Side-chain replacements in a nanobody modelled against a PemK/MazF family toxin

Target, a type II toxin-antitoxin system PemK/MazF family toxin from Hyphomicrobiales: MICDFADIVVVPFPFTDQPITKRRPAMVFSSTEFNSETGQTVLAMITTAAAGNWPNDVEIVDTRSAGLDHQSFVRWKMFTLPNQLVLRKVGTLSEGDMNGLRRSTRSSFPACTT

Starting nanobody (VHH): EVQLVESGGGLVQPGGSLRLSCAASGSLSNIVGEAWYRQAPGKGRELVAGIAYYTNIIYADSVKGRFTISRDNAKNTLYLQMNSLRPEDTAVYYCAFEKLNKEKEEIYRYWGQGTLVTVSS

Structure prediction before any mutation:
């Protein structure tokens, strides 16, 4: 399936023997145009509130709009997945959470101005 | 529907090297990960090295810096280069591929038959 920036999706998570961890939420970071043209989706991990060990985690305040049941954070642990391996969309970031994302993006990924 | 055949195991002295190969055939669509596991006598099967989403490589701590996992996409073959081998690396090494069933949203793991690696003086 083809998704857009800030969509919350479910993806397969290999190499775990724990059934609950075989599928994980992730946030789409790449645009629909990029995803359609390349056949690939760039994603950021979503983690629980207990895993606050990384700099610039983005709290998802509106978990309902994101389709999430627990306090969750976007973590800048990025990966790329073929579009056909994205299982389903469960939500999207609210406008308020988009502001938090933009602040963290500026801190984590300095602009290239040349 | 996925068949995996390992080769390259054998007897080697401590400090030696071996290269394991895993030839994959059958229905290889929707593969989400490829890995080497090992099982020493009397122990459980443990992950040694894996490639997830083709760009994420993971290693067990015990093999970091000594083992290298790689893949030849043209041959559908997974490799494990094992250097600086130690007696504790003695095990049956298994190739595993994980395939997504999209309808059930489940990951199914396929195993090879295993290849024995013995590291002994």
């Amino acid at each position: 399936m083809i998704c857009d920036f800030a969509d919350i999706v479910v993806v397969p998570f290999p190499f775990t023997d724990q059934p609950i961890t075989k599928r994980r939420p992730a946030m789409v970071f790449s645009s629909t145009e990029f995803n359609s043209e390349t056949g690939q989706t760039v994603l950021a991990m979503i983690t629980t509130a207990a895993a606050g060990n990384w700099p610039n985690d983005v709290e998802i305040v509106d978990t309902r709009s994101a389709g999430l049941d627990h306090q969750s954070f976007v973590r800048w642990k990025m990966f790329t997945l073929p579009n056909q391996l994205v299982l389903r969309k469960v939500g999207t970031l609210s406008e308020g959470d988009m502001n938090g994302l933009r602040r963290s993006t500026r801190s984590s990924f300095p602009a290239c101005t040349t | 529907e996925v068949q995996l055949v390992e080769s390259g195991g054998g007897l080697v002295q401590p400090g030696g090297s071996l290269r394991l190969s895993c030839a994959a055939s059958g229905s290889l669509s929707n593969i989400v990960g490829e890995a080497w596991y090992r099982q020493a006598p009397g122990k459980g099967r443990e992950l040694v090295a894996g490639i997830a989403y083709y760009t994420n490589i993971i290693y067990a701590d015990s093999v970091k810096g000594r083992f290298t996992i790689s893949r030849d996409n043209a041959k559908n073959t997974l490799y494990l280069q094992m250097n600086s081998l130690r007696p504790e690396d003695t095990a049956v090494y298994y190739c595993a591929f994980e395939k997504l069933n999209k309808e059930k949203e489940e990951i199914y793991r396929y195993w090879g038959q295993g290849t024995l690696v013995t590291v002994s003086s």

The site comprises the target's Val11–Thr16, Lys22–Arg24 and Lys77–Pro82 segments, with Gln84, Leu85, Leu87 and Arg88. Numbering is sequential along each chain. All structures and outcomes are computed predictions, and no binding was measured. Replacements are made in the template, the best binder so far, which changes only where stated.

A35L+A52W+L100F alters binder Ala35, which touches target Phe15; Ala52, against target Pro14 and Phe15; and Leu100, against target Pro12, Leu85 and Leu87. The variant is predicted to bind far less strongly than the template. No reliable pose emerges, perhaps because three larger side chains crowd the interface.

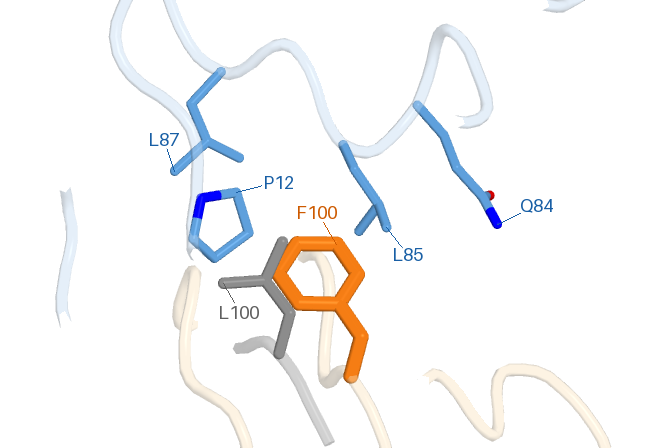
L100F beside target Pro12, Gln84, Leu85 and Leu87, with the old side chain gray, the new one orange and target residues blue. Dashes in these pictures mark polar contacts in a single prediction; only those that persist from model to model count as bonds in the text.

Y53T+L100G changes Leu100 together with Tyr53, which hydrogen-bonds to the target backbone at Pro12 and Phe13 and lies against Pro12, Pro14, Phe79 and Leu81. Carrying both, the binder is expected to bind much worse. Its placement is uncertain, and both replacements probably give up hydrophobic contact.

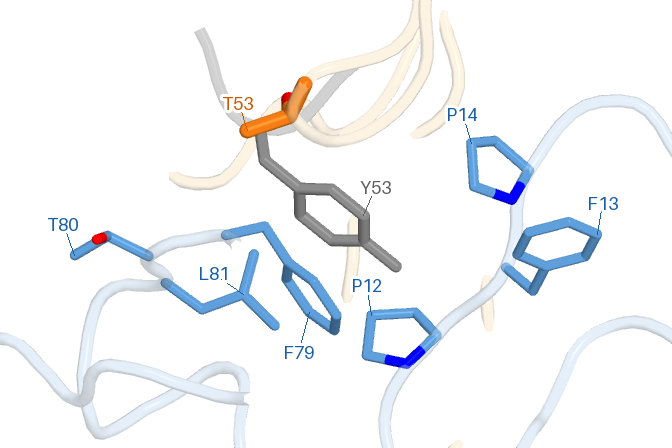
Y53T with target Pro12, Pro14, Phe79 and Leu81.

N30A+Y53W+E98F replaces Tyr53 along with Asn30, which touches target Leu85, and Glu98, which meets target Pro14 and Phe15 and hydrogen-bonds to the Phe15 backbone. Should the binder carry these, its predicted affinity will fall steeply. The pose is unresolved, but neither new ring could readily reproduce the old hydrogen bonds.

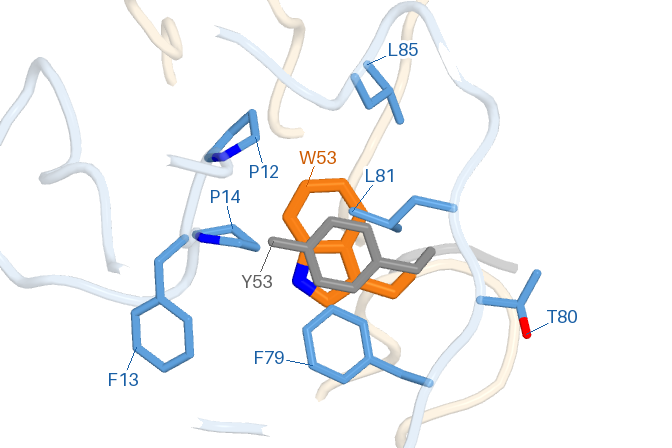
Y53W with target Pro12, Phe13, Phe79 and Leu81.

N30L+N56Q+E98F revisits Asn30 and Glu98 and adds Asn56, which grazes target Phe79. In the model, this variant seems to bind less strongly than the template. No dependable contacts result; losing the carboxylate that faces the target's Phe15 backbone is one possible cause.

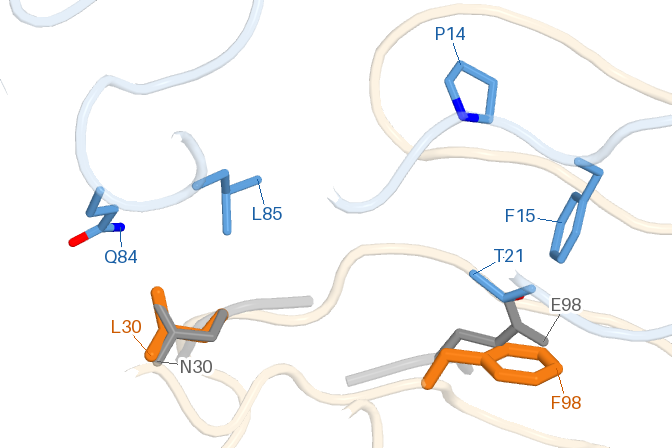
E98F and N30L with target Pro14, Phe15, Gln84 and Leu85.

Y53R+E98L+E105N alters Tyr53, Glu98 and Glu105; the last touches target Leu87, forms a salt bridge with Arg88 and bonds through its backbone to Arg23. With these, the binder is modelled to bind far worse. Its pose is uncertain, plausibly because an aromatic ring and two acidic partners disappear together.

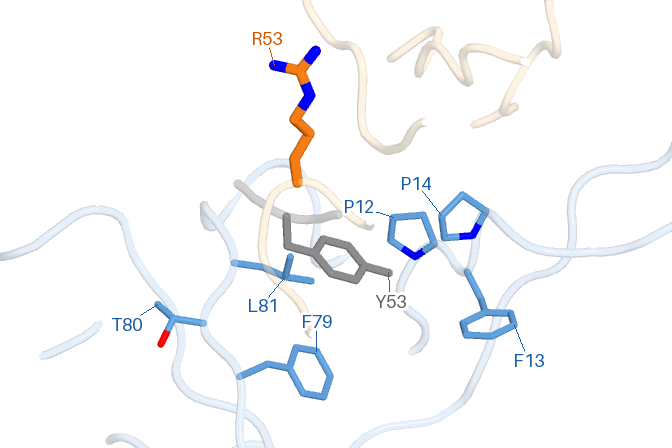
Y53R with target Pro12, Pro14, Phe79 and Leu81.

K104G+E105N+R109F combines Glu105 with Lys104, which brushes target Arg23, and Arg109, which pairs with target Asp17 while lying near the like-charged Lys22. Predicted affinity drops sharply. The binder finds no settled position, and the removal of two salt bridges may be responsible.

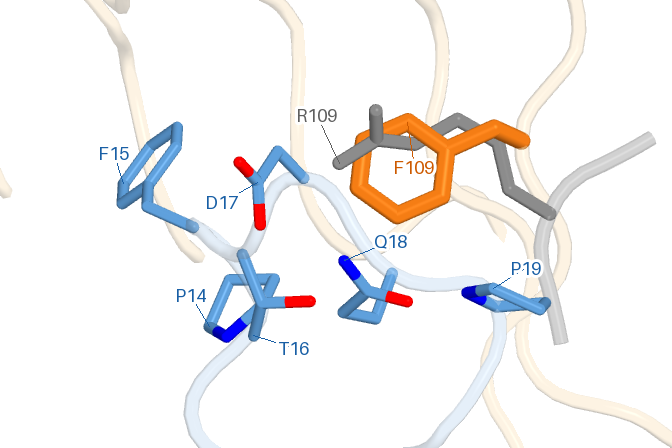
R109F with target Phe15, Thr16 and Asp17.

V32L+A52N+R109Q changes Ala52, Arg109 and Val32, which rests on target Pro12, Pro14 and Leu85. The variant appears, by prediction, to bind less strongly. Without a trustworthy pose, added bulk, a polar amide beside target Phe15 and the lost charge all remain possible explanations.

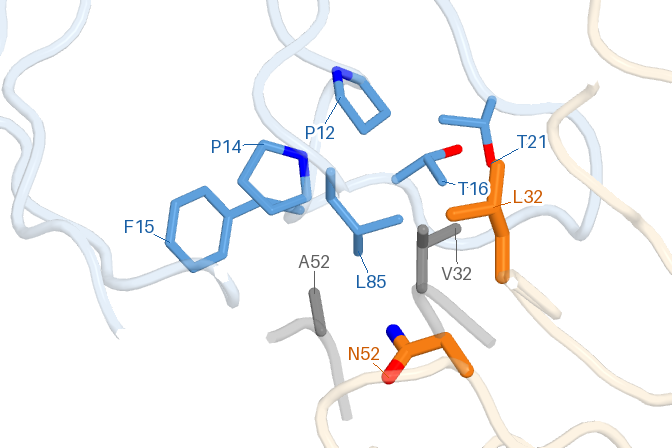
V32L and A52N with target Pro12, Pro14, Phe15 and Leu85.

G50L+E98K+L100I replaces Glu98, Leu100 and Gly50, which only just reaches target Phe15. Carrying them, the binder is expected to bind much worse. No firm pose is obtained; lysine cannot accept a backbone hydrogen bond as glutamate can, and leucine may not fit where glycine sat.

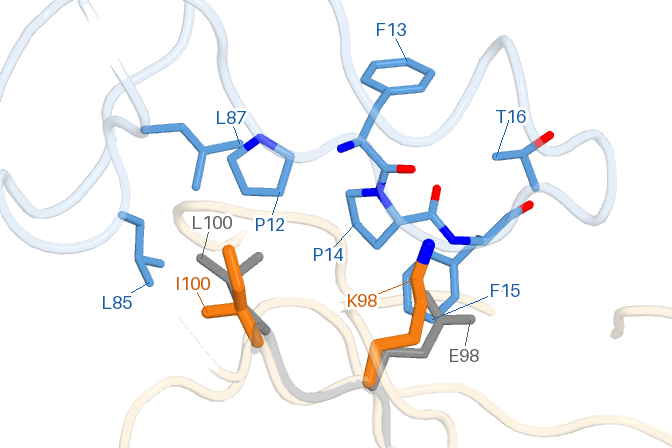
E98K and L100I, overlaid on the template's pose, with target Pro12, Phe15, Leu85 and Leu87.

E34Y+A35F+K102S alters Glu34 and Ala35, respectively in marginal and close contact with target Phe15, and Lys102, which hydrogen-bonds to the target's Gln84 backbone. With this set, computed affinity falls a long way. The complex is poorly defined, possibly because two added rings overfill the space around target Phe15.

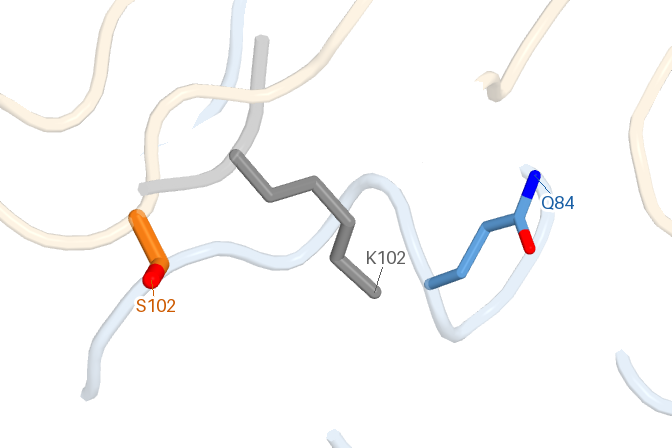
K102S with target Gln84.

N30L+E34M+I107P changes Asn30, beside target Leu85; Glu34, at the edge of target Phe15; and Ile107, against target Pro12 and Lys22. The variant is predicted to bind more strongly and becomes the template. Leu30 now reaches target Gln84 as well as Leu85, while Met34 and Pro107 retain their predecessors' contacts. Binder Lys104 gains a backbone hydrogen bond to target Arg23, and binder Glu106 meets target Lys22 and forms a salt bridge with Arg23. Binder Arg109 no longer sits close to target Lys22, although the bonds from binder Tyr53 to Phe13 and binder Lys102 to Gln84 are lost. Proline may hold CDR3 in a shape suited to this basic patch, but its contribution is not isolated.

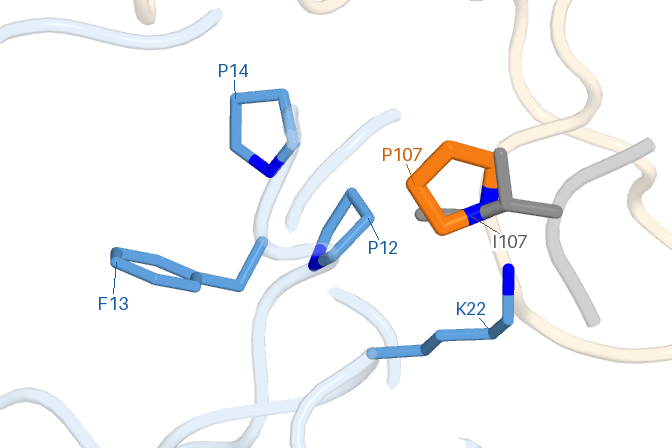
I107P with target Pro12, Phe13, Pro14 and Lys22.

G33P+R109W replaces Gly33, which skims target Pro14 and Phe15, and Arg109, still paired with target Asp17. The binder is then expected to bind far worse than the new template. Its pose is unreliable; proline may strain CDR1, and tryptophan cannot form the salt bridge.

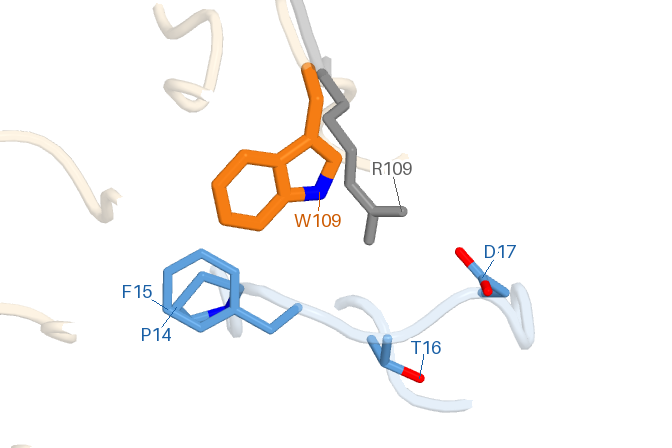
R109W, overlaid on the template's pose, with target Pro14 through Asp17.

M34V+R109N alters the same arginine and Met34, which lightly touches target Phe15. Should the binder carry both, its predicted affinity will decline steeply. No clear pose results. Every variant lacking Arg109 has fared worse, suggesting a role for its long, charged side chain, though it is never replaced alone.

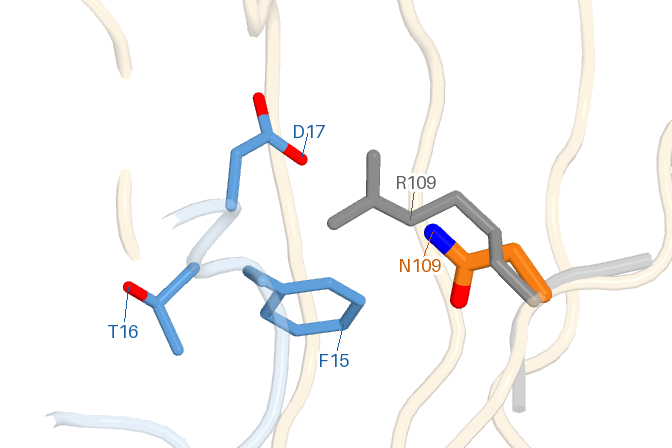
R109N, overlaid on the template's pose, with target Phe15, Thr16 and Asp17.

A52D+E98D changes two residues lying against target Pro14 and Phe15, with Glu98 also bonded to the Phe15 backbone. This variant seems, in the model, to bind much less strongly. Its placement is undetermined, but burying a new charge at position 52 against nonpolar rings would probably be costly.

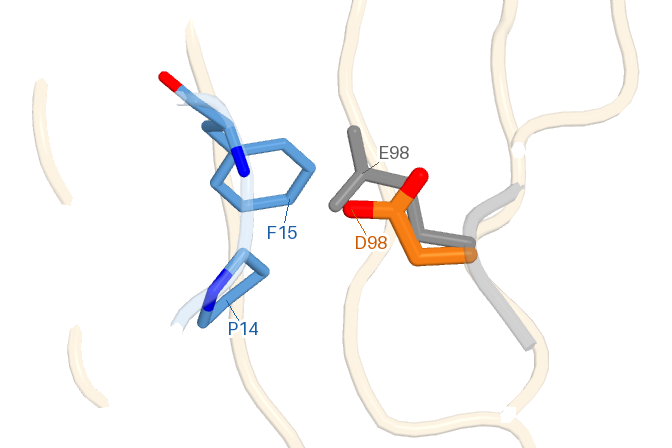
E98D, overlaid on the template's pose, with target Pro14 and Phe15.

A52I+N56Q replaces Ala52, on target Pro14 and Phe15, and Asn56, now grazing target Met78 and Phe79. Carrying this pair, the binder is predicted to bind better, and it becomes the template. Ile52 adds contact with target Phe13, Gln56 additionally brushes target Lys77, and binder Tyr54 gains contact with target Leu81. Isoleucine may fill a nonpolar space too small for tryptophan and unsuited to asparagine or aspartate. N56Q also occurred in a weaker variant, so its share is unclear.

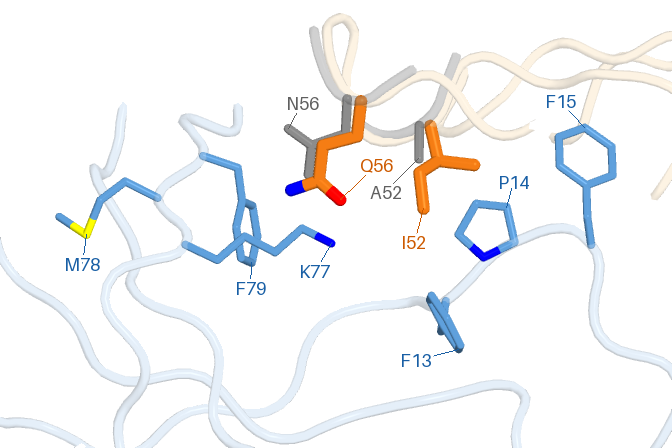
A52I and N56Q with target Phe13, Pro14, Phe15, Lys77, Met78 and Phe79.

L30R+G33S+Y54V alters Leu30, against target Gln84 and Leu85; Gly33, near target Pro14 and Phe15; and Tyr54, against target Leu81 and Pro82. Modelled affinity falls markedly. The pose cannot be trusted, though a charge beside target Leu85 and a smaller side chain at binder position 54 could both weaken hydrophobic packing.

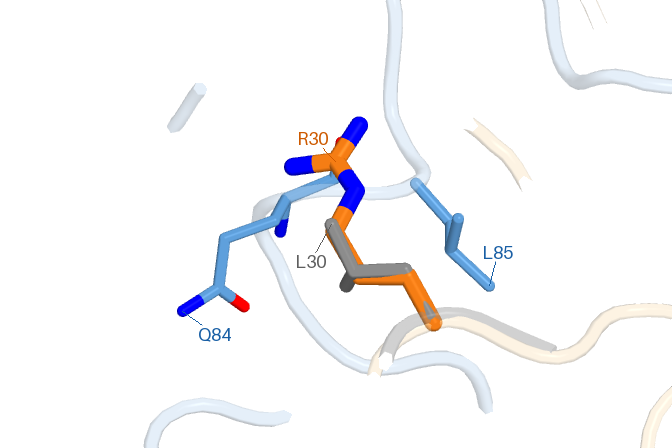
L30R, overlaid on the template's pose, with target Gln84 and Leu85.

I57L+E98D+N101D changes Glu98, still against target Pro14 and bonded to Phe15, plus Ile57 and Asn101, neither in steady contact with the target. The variant is predicted to bind more strongly and is carried forward. Asp98 preserves the glutamate's contacts, while Leu57 and Asp101 make no lasting ones. Binder Tyr53 stops packing against target Pro12 but keeps its hydrogen bond there. These contacts do not explain the gain. Tolerance of Asp98 here does suggest that A52D was the liability in the earlier pair.

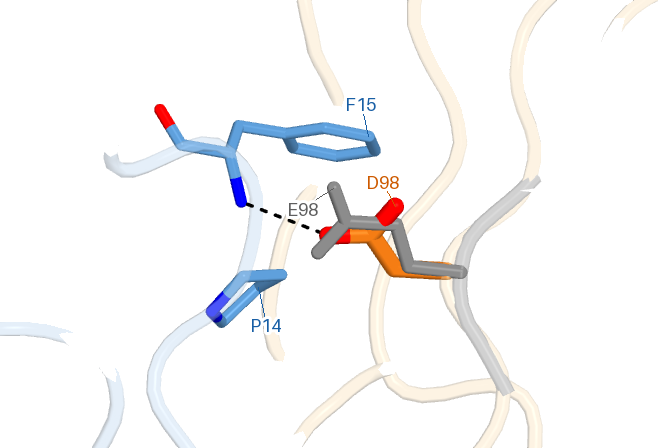
E98D with target Pro14 and Phe15.

L30I+Y53D replaces Leu30, on target Gln84 and Leu85, and Tyr53, which bonds to the target's Pro12 backbone and touches Pro14, Phe79 and Leu81. With both, the binder is expected to bind far worse. No convincing pose forms. Like threonine, tryptophan and arginine, aspartate probably cannot match tyrosine's combination of ring packing and a well-placed hydroxyl.

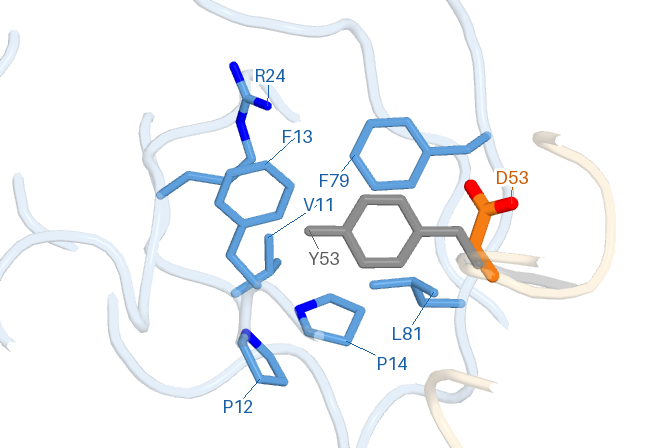
Y53D, overlaid on the template's pose, with target Pro12, Pro14, Phe79 and Leu81.

The best design carries N30L+E34M+A52I+N56Q+I57L+E98D+N101D+I107P. Its interface is modelled with confidence, and it is predicted to bind far better than the starting nanobody.

Final sequence: EVQLVESGGGLVQPGGSLRLSCAASGSLSLIVGMAWYRQAPGKGRELVAGIIYYTQLIYADSVKGRFTISRDNAKNTLYLQMNSLRPEDTAVYYCAFDKLDKEKEEPYRYWGQGTLVTVSS

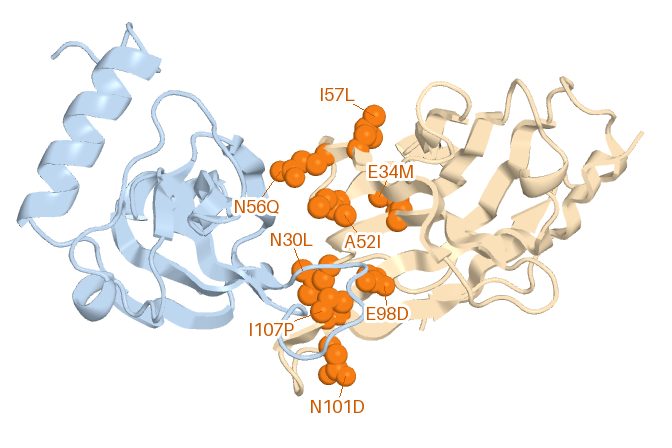
The final complex, with the target pale blue, the binder pale orange and side chains differing from the start as orange spheres.

The predictions favor closely fitted hydrophobic cover of target Pro12, Pro14, Phe15, Leu85 and Leu87, supplied by binder Leu30, Val32, Ala35, Tyr37, Ile52, Leu100 and Pro107. Binder Tyr53 and Tyr54 extend this over target Phe79, Leu81 and Pro82. Arg109 is also favored, although in the final model it lies against target Phe15 and no longer pairs with Asp17.

The favored polar contacts are binder Tyr53 to the target's Pro12 backbone, an acidic residue at binder position 98 to the Phe15 backbone, and binder Glu105 and Glu106 to target Arg88 and Arg23, respectively. The predictions disfavor bulky residues at binder position 35, polar or very large ones at 52, loss of the acid at 98 or 105, and replacement of Tyr53, Leu100 or Arg109. Because every variant combines replacements, each single-position preference remains an inference.